Design review of a nanobody against the RimO TRAM domain

The surface covered by this nanobody was a set of beta strands and adjoining loops on the TRAM domain of RimO, the ribosomal protein uS12 methylthiotransferase of Gloeobacter violaceus. It mixed small nonpolar side chains with lysines and acidic residues. All structures and changes in binding described here were predicted, and none was measured.

Target sequence: ASQVGRVVPVLIEQENTQKKVWLGRSARFSPEIDGQVIVCGGAALNQLIPVRITAATPYDLCGEVFQ

Starting nanobody: QVQLQESGGGLVQAGGSLRLSCAASGRISRILNMGWYRQAPGKEREFVATITRYGSPNYADSVKGRFTISRDNAKNTVYLQMNSLKPEDTAVYYCAALVLEGPHRHFTVDDLTDYWGQGTQVTVSS

A model of the two together, with the target as the first chain:
Amino acid sequence: ASQVGRVVPVLIEQENTQKKVWLGRSARFSPEIDGQVIVCGGAALNQLIPVRITAATPYDLCGEVFQ
Amino acid sequence: QVQLQESGGGLVQAGGSLRLSCAASGRISRILNMGWYRQAPGKEREFVATITRYGSPNYADSVKGRFTISRDNAKNTVYLQMNSLKPEDTAVYYCAALVLEGPHRHFTVDDLTDYWGQGTQVTVSS
């Protein structure tokens, strides 16, 4: 099932300053997606933000901050 | 592989404006983020602005309100409109693209690769 295009809440847990991305988690994914979410765009640590999903595997997501 | 071609740099007086362009070509379907960084002589390369695939911009504090990043998805091109330029904005401006590499069952930050343009000089005289 495709998650791409959905907007899900992501708790931002870490900044990767080298790649200028954020890492987070979401409690509301399907059971097959329980890994980290890589997030592009402007964010801040310890914020729960809406993220639009741009790529997915069975284990991991990439997305970007949804305004 | 992704190739980035910048254009639009030049010499301008303080208070003036320039518009930079960066056209992406090659394997562009996996570009997650594009943006601009700059490097003045003797200084480290610093973040200026990024724009996500769906158009969400982010700016360094030093340029907020003066610079606007935008993108044209049909042309795979991002633009940096630079207004109210100051001598402190003098630098080589580099386009960058963040690309998700490879077909993997998992992906991590190690699967993200930065591609860089060759840079375009912006000089702001007083």

Numbering runs sequentially along each chain and follows no antibody scheme. Each trial mutated the parent, meaning the best design so far. Mutated residues are the binder's, and the residues they touched are the target's.

Trial 1. T52R replaced a CDR2 threonine that lay against C40 and hydrogen-bonded to E64. The variant was predicted to perform worse than the parent and was dropped. It could not be placed reliably on the target, perhaps because arginine was too long for the space.

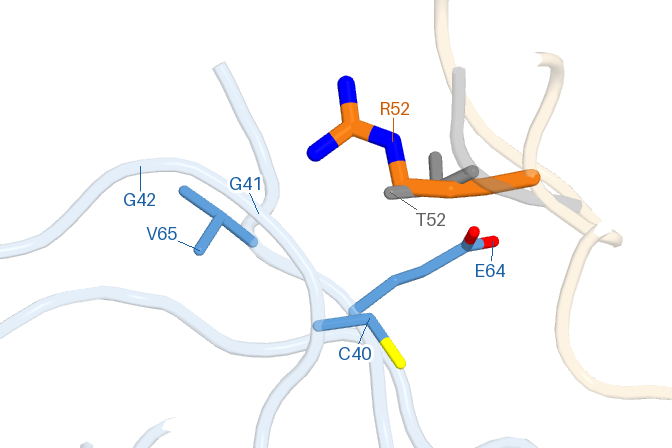
T52R, with the old side chain gray, the new one orange, and target residues including C40 and E64 blue. These views use one predicted model apiece and draw its polar contacts as dashes; only those that persist from model to model count as bonds in the text.

Trial 2. S56A and N58D changed CDR2, where serine had grazed E64, V65 and Q67, and asparagine had grazed G42. The pair was predicted to benefit binding and was carried forward. A56 only brushed V65, while D58 settled against G42 and formed a salt bridge with K20. That charge pairing was the likelier cause, although the mutations were not separated.

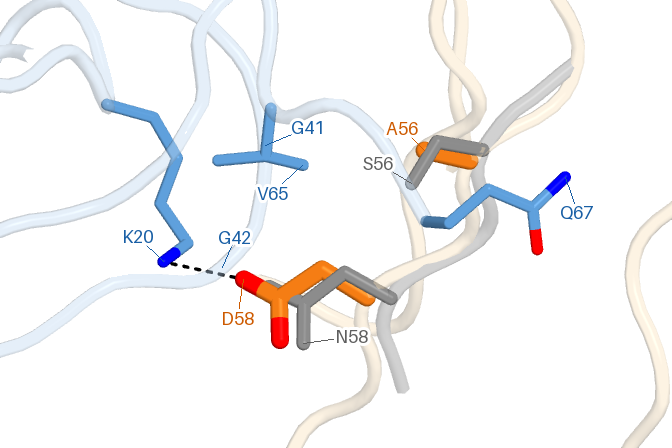
N58D and S56A near target K20, G42, V65 and Q67.

Trial 3. F107I altered a CDR3 residue that covered A55, A56, T57, D60, L61 and C62. Binding was expected to rise, and the variant became the parent. Isoleucine kept the backbone hydrogen bond to D60 but no longer reached A55 or L61. Binder V109 also left N16, and binder D114 lost its salt bridge with K19, so the contacts did not explain the gain.

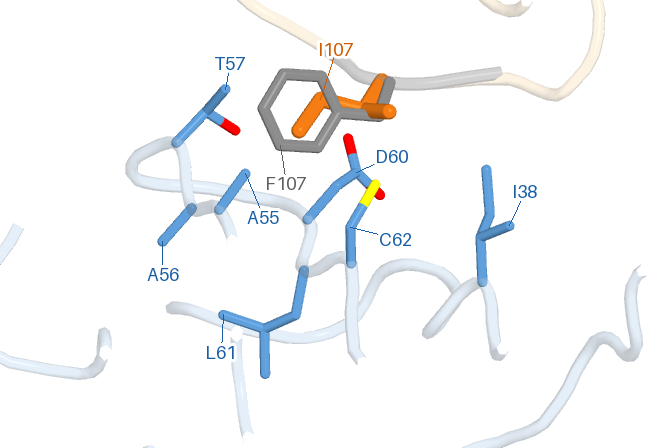
F107I among target A55, A56, T57, D60, L61 and C62.

Trial 4. N33M, H104G and R105D came together. N33 in CDR1 had touched C40, while in CDR3, H104 had grazed T57 and R105 had made a backbone hydrogen bond to it. The result was likely a better binder, and all three were kept. M33 reached K20 as well as C40, and D105 retained the T57 bond while lying against Y59 and bonding to it backbone to backbone. Binder I107 regained L61, and binder V109 regained N16. A closer fit probably helped, but no single mutation could be credited.

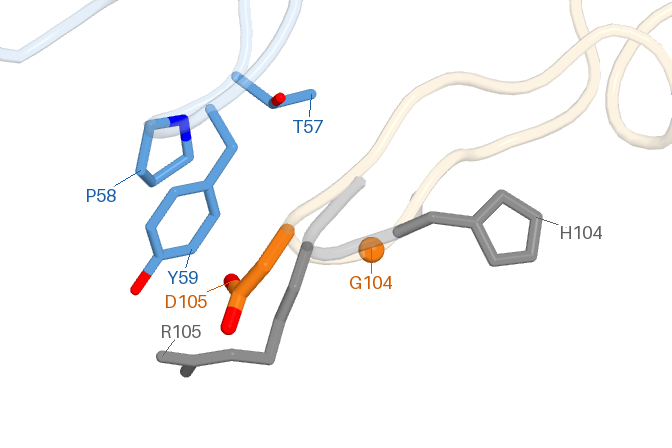
R105D and H104G beside target T57, P58 and Y59.

Trial 5. Y54P replaced a CDR2 tyrosine that rested on R52, T54 and E64 and made a backbone hydrogen bond to E64. The variant was probably a far weaker binder and was discarded. No dependable bound structure emerged. Proline lacks both the aromatic ring and a backbone NH, which plausibly undid this patch.

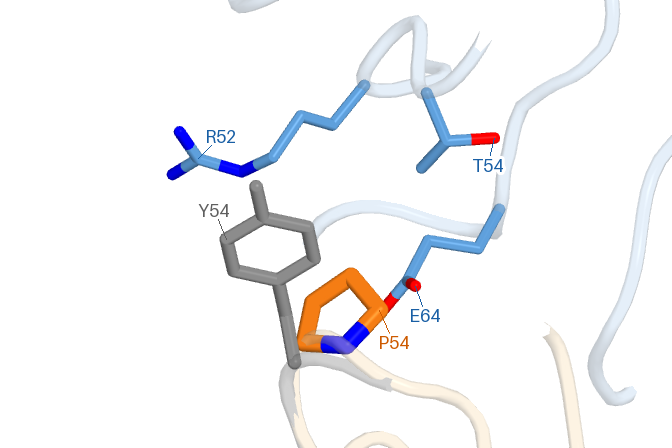
Y54P laid onto the parent's pose, with target R52, T54 and E64.

Trial 6. L98V and P103H changed CDR3, where leucine had lightly touched K19, V21 and C40, and proline had rested on T57. The predicted consequence was weakened binding, so the parent stayed. V98 brushed only K19, H103 found no lasting partner, and binder L112 left I38. Either mutation could have loosened the loop.

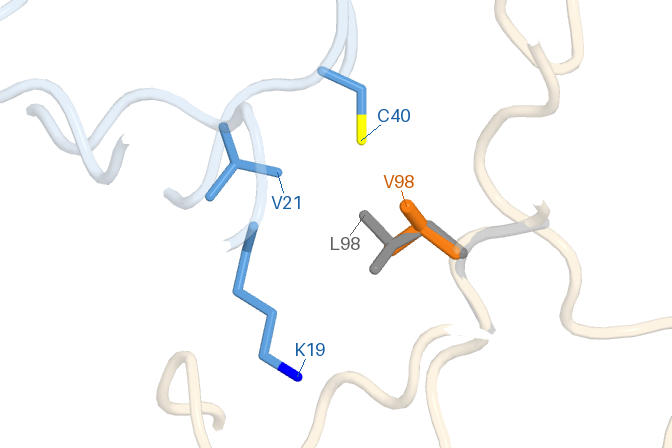
L98V near target K19, V21 and C40.

Trial 7. H106Y and D114Y altered CDR3. Histidine had touched Y59 and hydrogen-bonded to D60, and in this parent aspartate had a salt bridge with K19. The variant was predicted to perform on par with the parent and was not adopted. Y106 kept Y59 but lost the D60 bond, while Y114 lay along K19 and bonded to its backbone. The new contacts may have offset the losses.

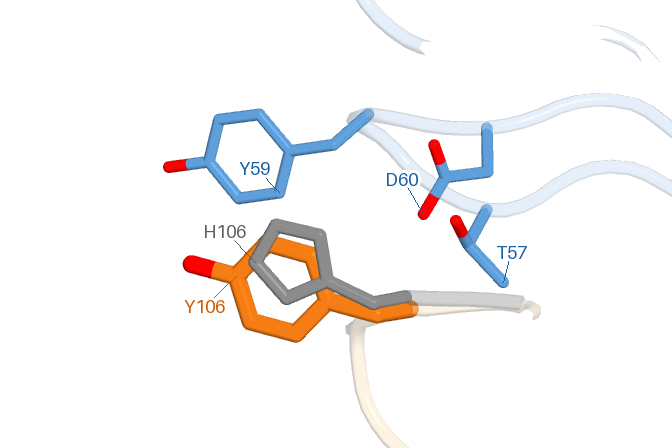
H106Y beside target T57, Y59 and D60.

Trial 8. L112Y replaced a CDR3 leucine that sat on V21 and I38 and made a backbone hydrogen bond to K19. It was predicted to be detrimental to binding and was dropped. Tyrosine kept those contacts, but binder L32 left C40, and target K20 switched its salt bridge from D58 to D114. The larger ring probably disturbed the surrounding fit.

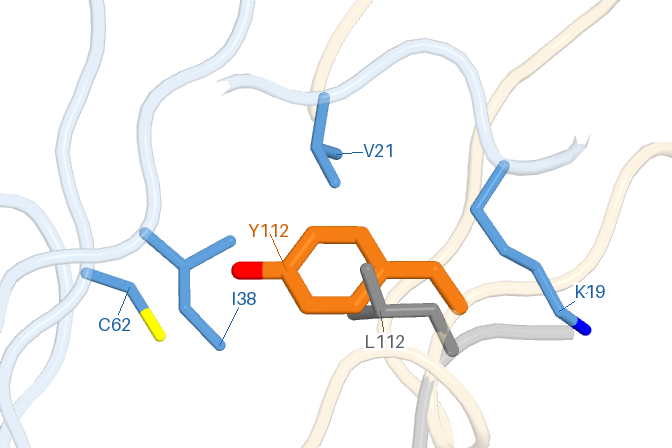
L112Y among target K19, V21, I38 and C62.

Trial 9. D58Y and H106Y changed the aspartate paired with K20 and the histidine bonded to D60. Binding was expected to fall sharply, and neither was kept. Both interactions disappeared, although Y58 touched W22, G41 and G42. Since H106Y had been tolerated in trial 7, the lost salt bridge was the likelier cause.

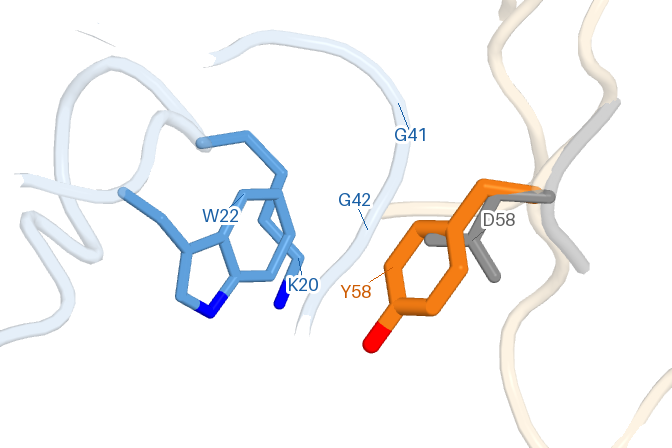
D58Y near target K20, W22, G41 and G42.

Trial 10. V109D replaced a CDR3 valine nestled against N16, K19 and L23. The variant was likely a poorer binder and was set aside. Aspartate made only a hydrogen bond to N16, with no salt bridge to K19, suggesting that this spot favored nonpolar contact.

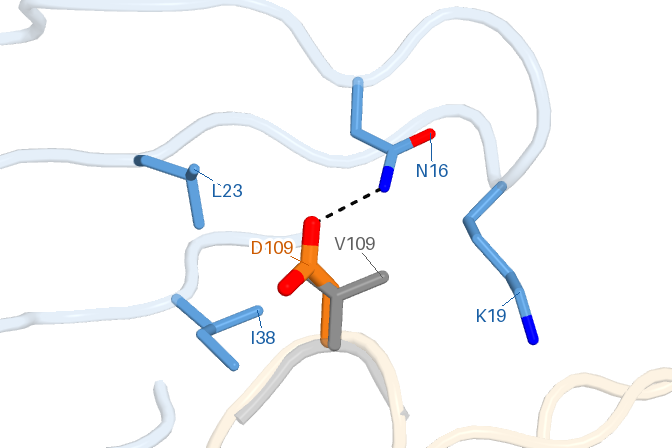
V109D among target N16, K19, L23 and I38.

Trial 11. R53S, D105Y and V109N changed a CDR2 arginine bonded through its backbone to E64, the aspartate at T57 and Y59, and the valine at N16, K19 and L23. Versus the parent, this was probably the weaker binder, and it was dropped. S53 added a hydrogen bond to E64, Y105 reached P58, and N109 bonded to N16 and Q18 but left L23. A polar residue at 109 may again have been costly, though it was not isolated here.

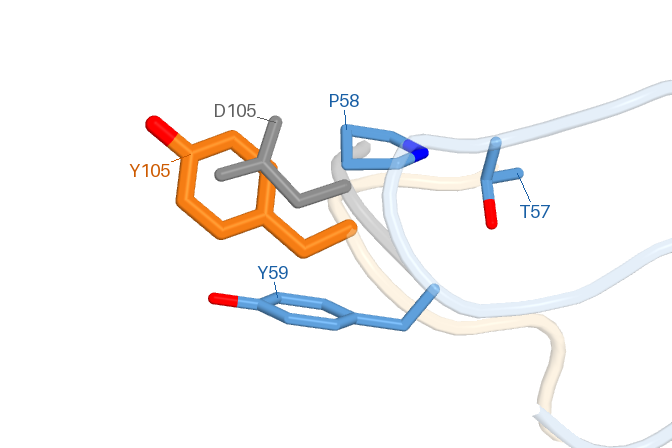
D105Y beside target T57, P58 and Y59.

Trial 12. D58N and H106Y again altered the partners of target K20 and D60, this time restoring the starting asparagine. The predicted consequence was greatly weakened binding, and the parent stood. N58 touched only G42, and Y106 only Y59. Asparagine is nearly the size of aspartate, so the result pointed to the charge at 58, with a possible contribution from the lost D60 bond.

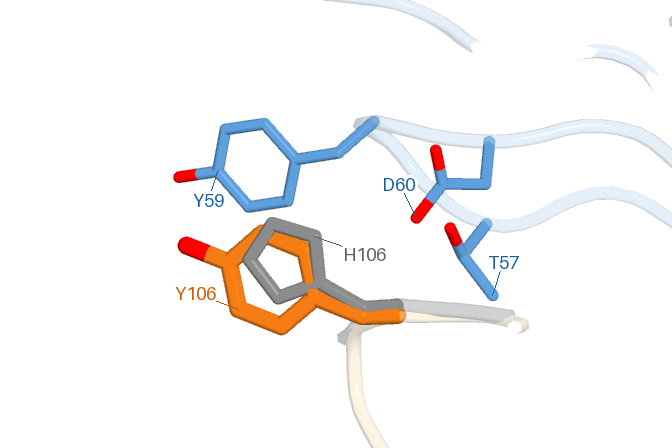
H106Y with target T57, Y59 and D60.

Trial 13. R53K exchanged the arginine whose backbone bonded to E64. The variant was predicted to perform about as well as the parent, which was retained. Lysine preserved the bond, consistent with a contact made by the main chain.

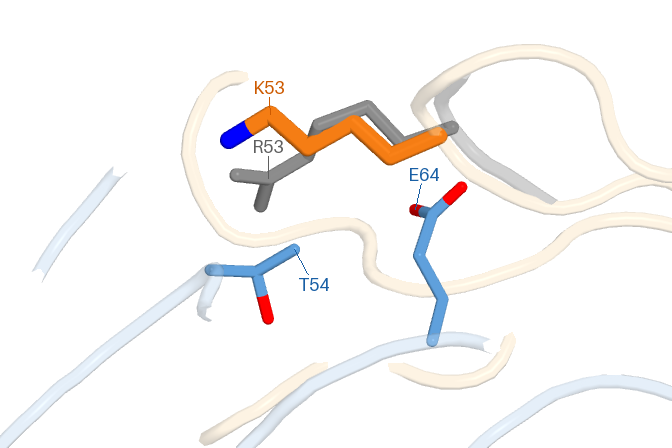
R53K near target T54 and E64.

Trial 14. D114E lengthened the acidic side chain paired with K19. It was predicted to be neutral for binding and was not carried forward. Glutamate touched K19 without the salt bridge, while binder V109 gained a backbone hydrogen bond to K19 and left N16. This salt bridge appeared dispensable.

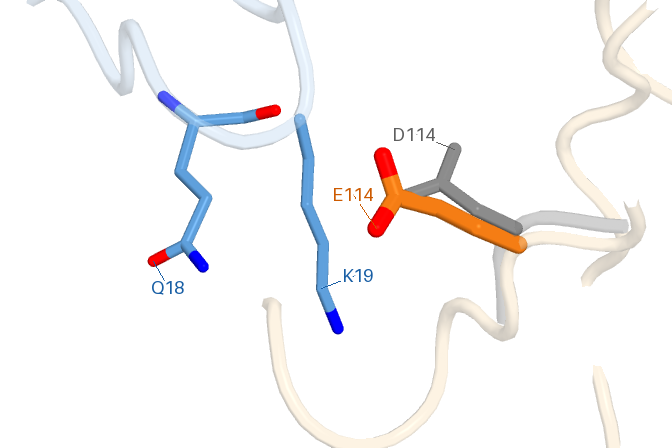
D114E beside target Q18 and K19.

Trial 15. D105Y and D114H replaced the aspartate at T57 and Y59 and the one paired with K19. Binding was expected to hold, and the parent stayed. Y105 kept the T57 bond and still touched Y59, though without the backbone pairing, and H114 leaned on K19. Neither negative charge seemed essential.

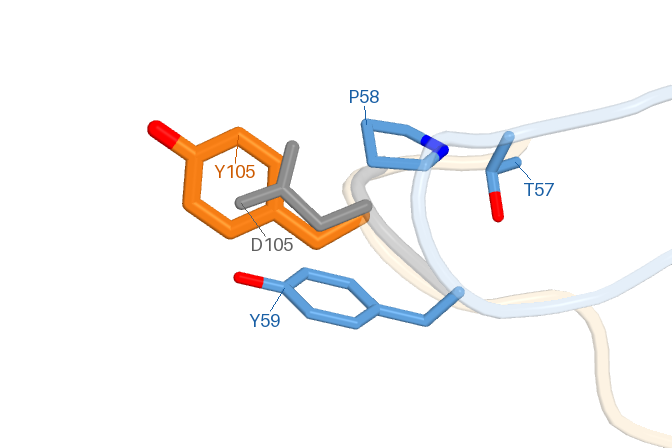
D105Y with target T57, P58 and Y59.

Trial 16. D105T and I107E changed the aspartate at T57 and Y59 and the isoleucine covering A55, T57, D60, L61 and C62. The variant was likely a poorer binder and was rejected. T105 merely skimmed Y59, E107 skimmed D60, and binder H106 lost its D60 bond. A carboxylate on a largely nonpolar patch beside D60 probably displaced the loop, although D105T may have contributed.

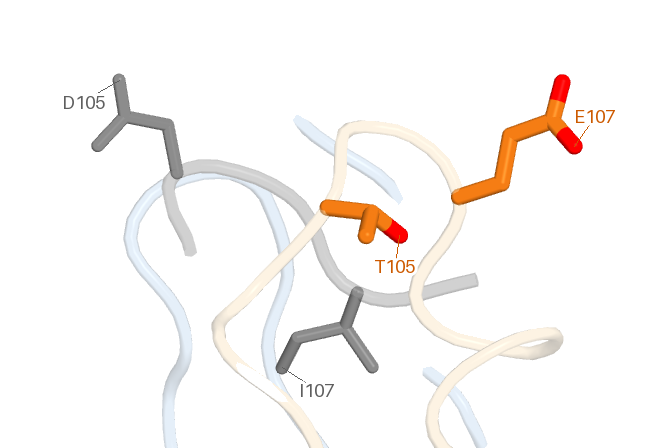
I107E and D105T, with the parent laid onto the new pose and no target residue close enough to draw.

Trial 17. Y54F, L98T and L112W altered the tyrosine on R52, T54 and E64, the leucine grazing K19, V21 and C40, and the leucine on V21 and I38. The variant was probably a much weaker binder and was discarded. Its position on the target was uncertain, so contacts offered no explanation. Bulk at 112 was one suspect, given trial 8.

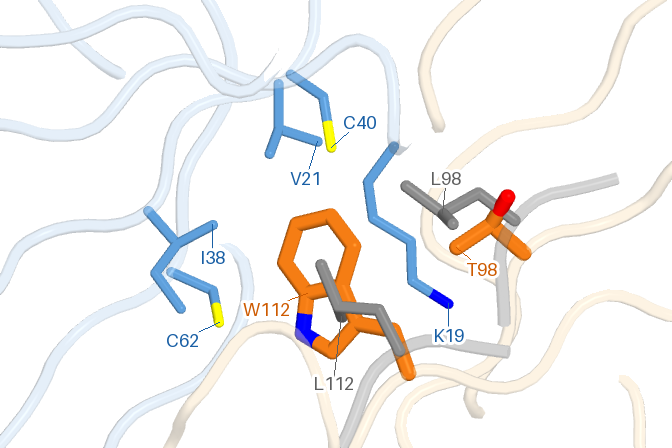
L112W and L98T near target K19, V21, I38, C40 and C62.

Trial 18. R53P, L98Y and D105L changed the arginine bonded to E64, the leucine near K19, V21 and C40, and the aspartate at T57 and Y59. The predicted consequence was severely weakened binding, and none was kept. No reliable complex was obtained. Proline may have distorted CDR2, or tyrosine may have crowded the interface, but the effects could not be separated.

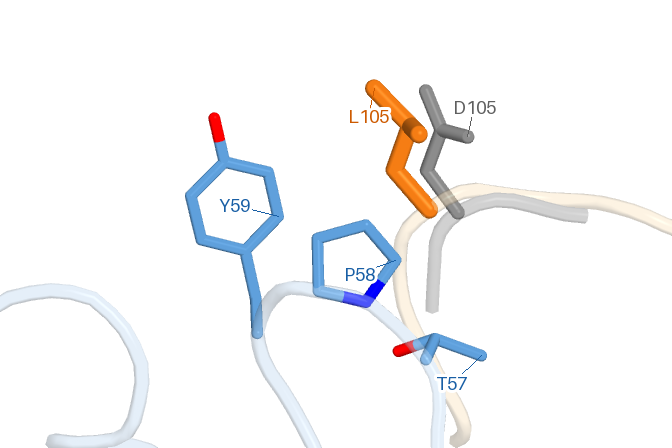
D105L beside target T57, P58 and Y59.

The best design came from trial 4 and carried N33M, S56A, N58D, H104G, R105D and F107I. It was predicted to bind far better than the starting nanobody, with a confidently modelled interface.

Final sequence: QVQLQESGGGLVQAGGSLRLSCAASGRISRILMMGWYRQAPGKEREFVATITRYGAPDYADSVKGRFTISRDNAKNTVYLQMNSLKPEDTAVYYCAALVLEGPGDHITVDDLTDYWGQGTQVTVSS

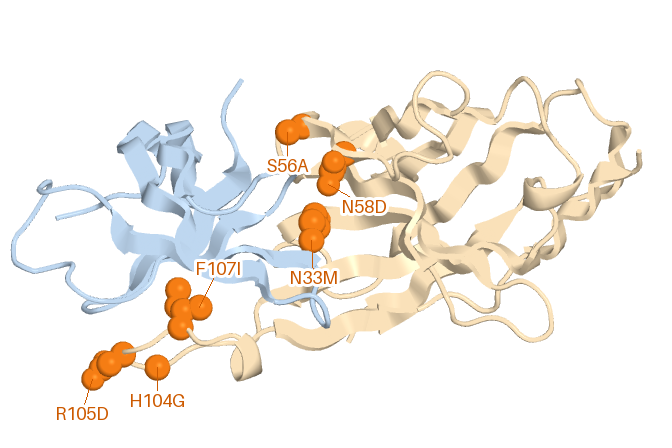
The final complex, with the target pale blue, the binder pale orange, and side chains that differ from the start as orange spheres.

In CDR2, the predictions favored aspartate at binder position 58 facing target K20, a compact threonine at 52 against C40 and E64, and tyrosine at 54, with backbone bonds from 53 and 54 to E64. In CDR3, they favored moderately sized aliphatic residues: I107 on target A55, L61 and C62, V109 on L23, and L112 on V21 and I38. Binder M33, G104 and D105 were supported only as a group. There was latitude at 114, for lysine at 53, and, in some combinations, for tyrosine at 105 or 106.

The predictions disfavored arginine at 52, proline at 54, aspartate at 109 and an aromatic ring at 112. On evidence from combined mutations, they also argued against removing the charge at 58, placing an acid at 107, putting proline at 53 or replacing binder L98.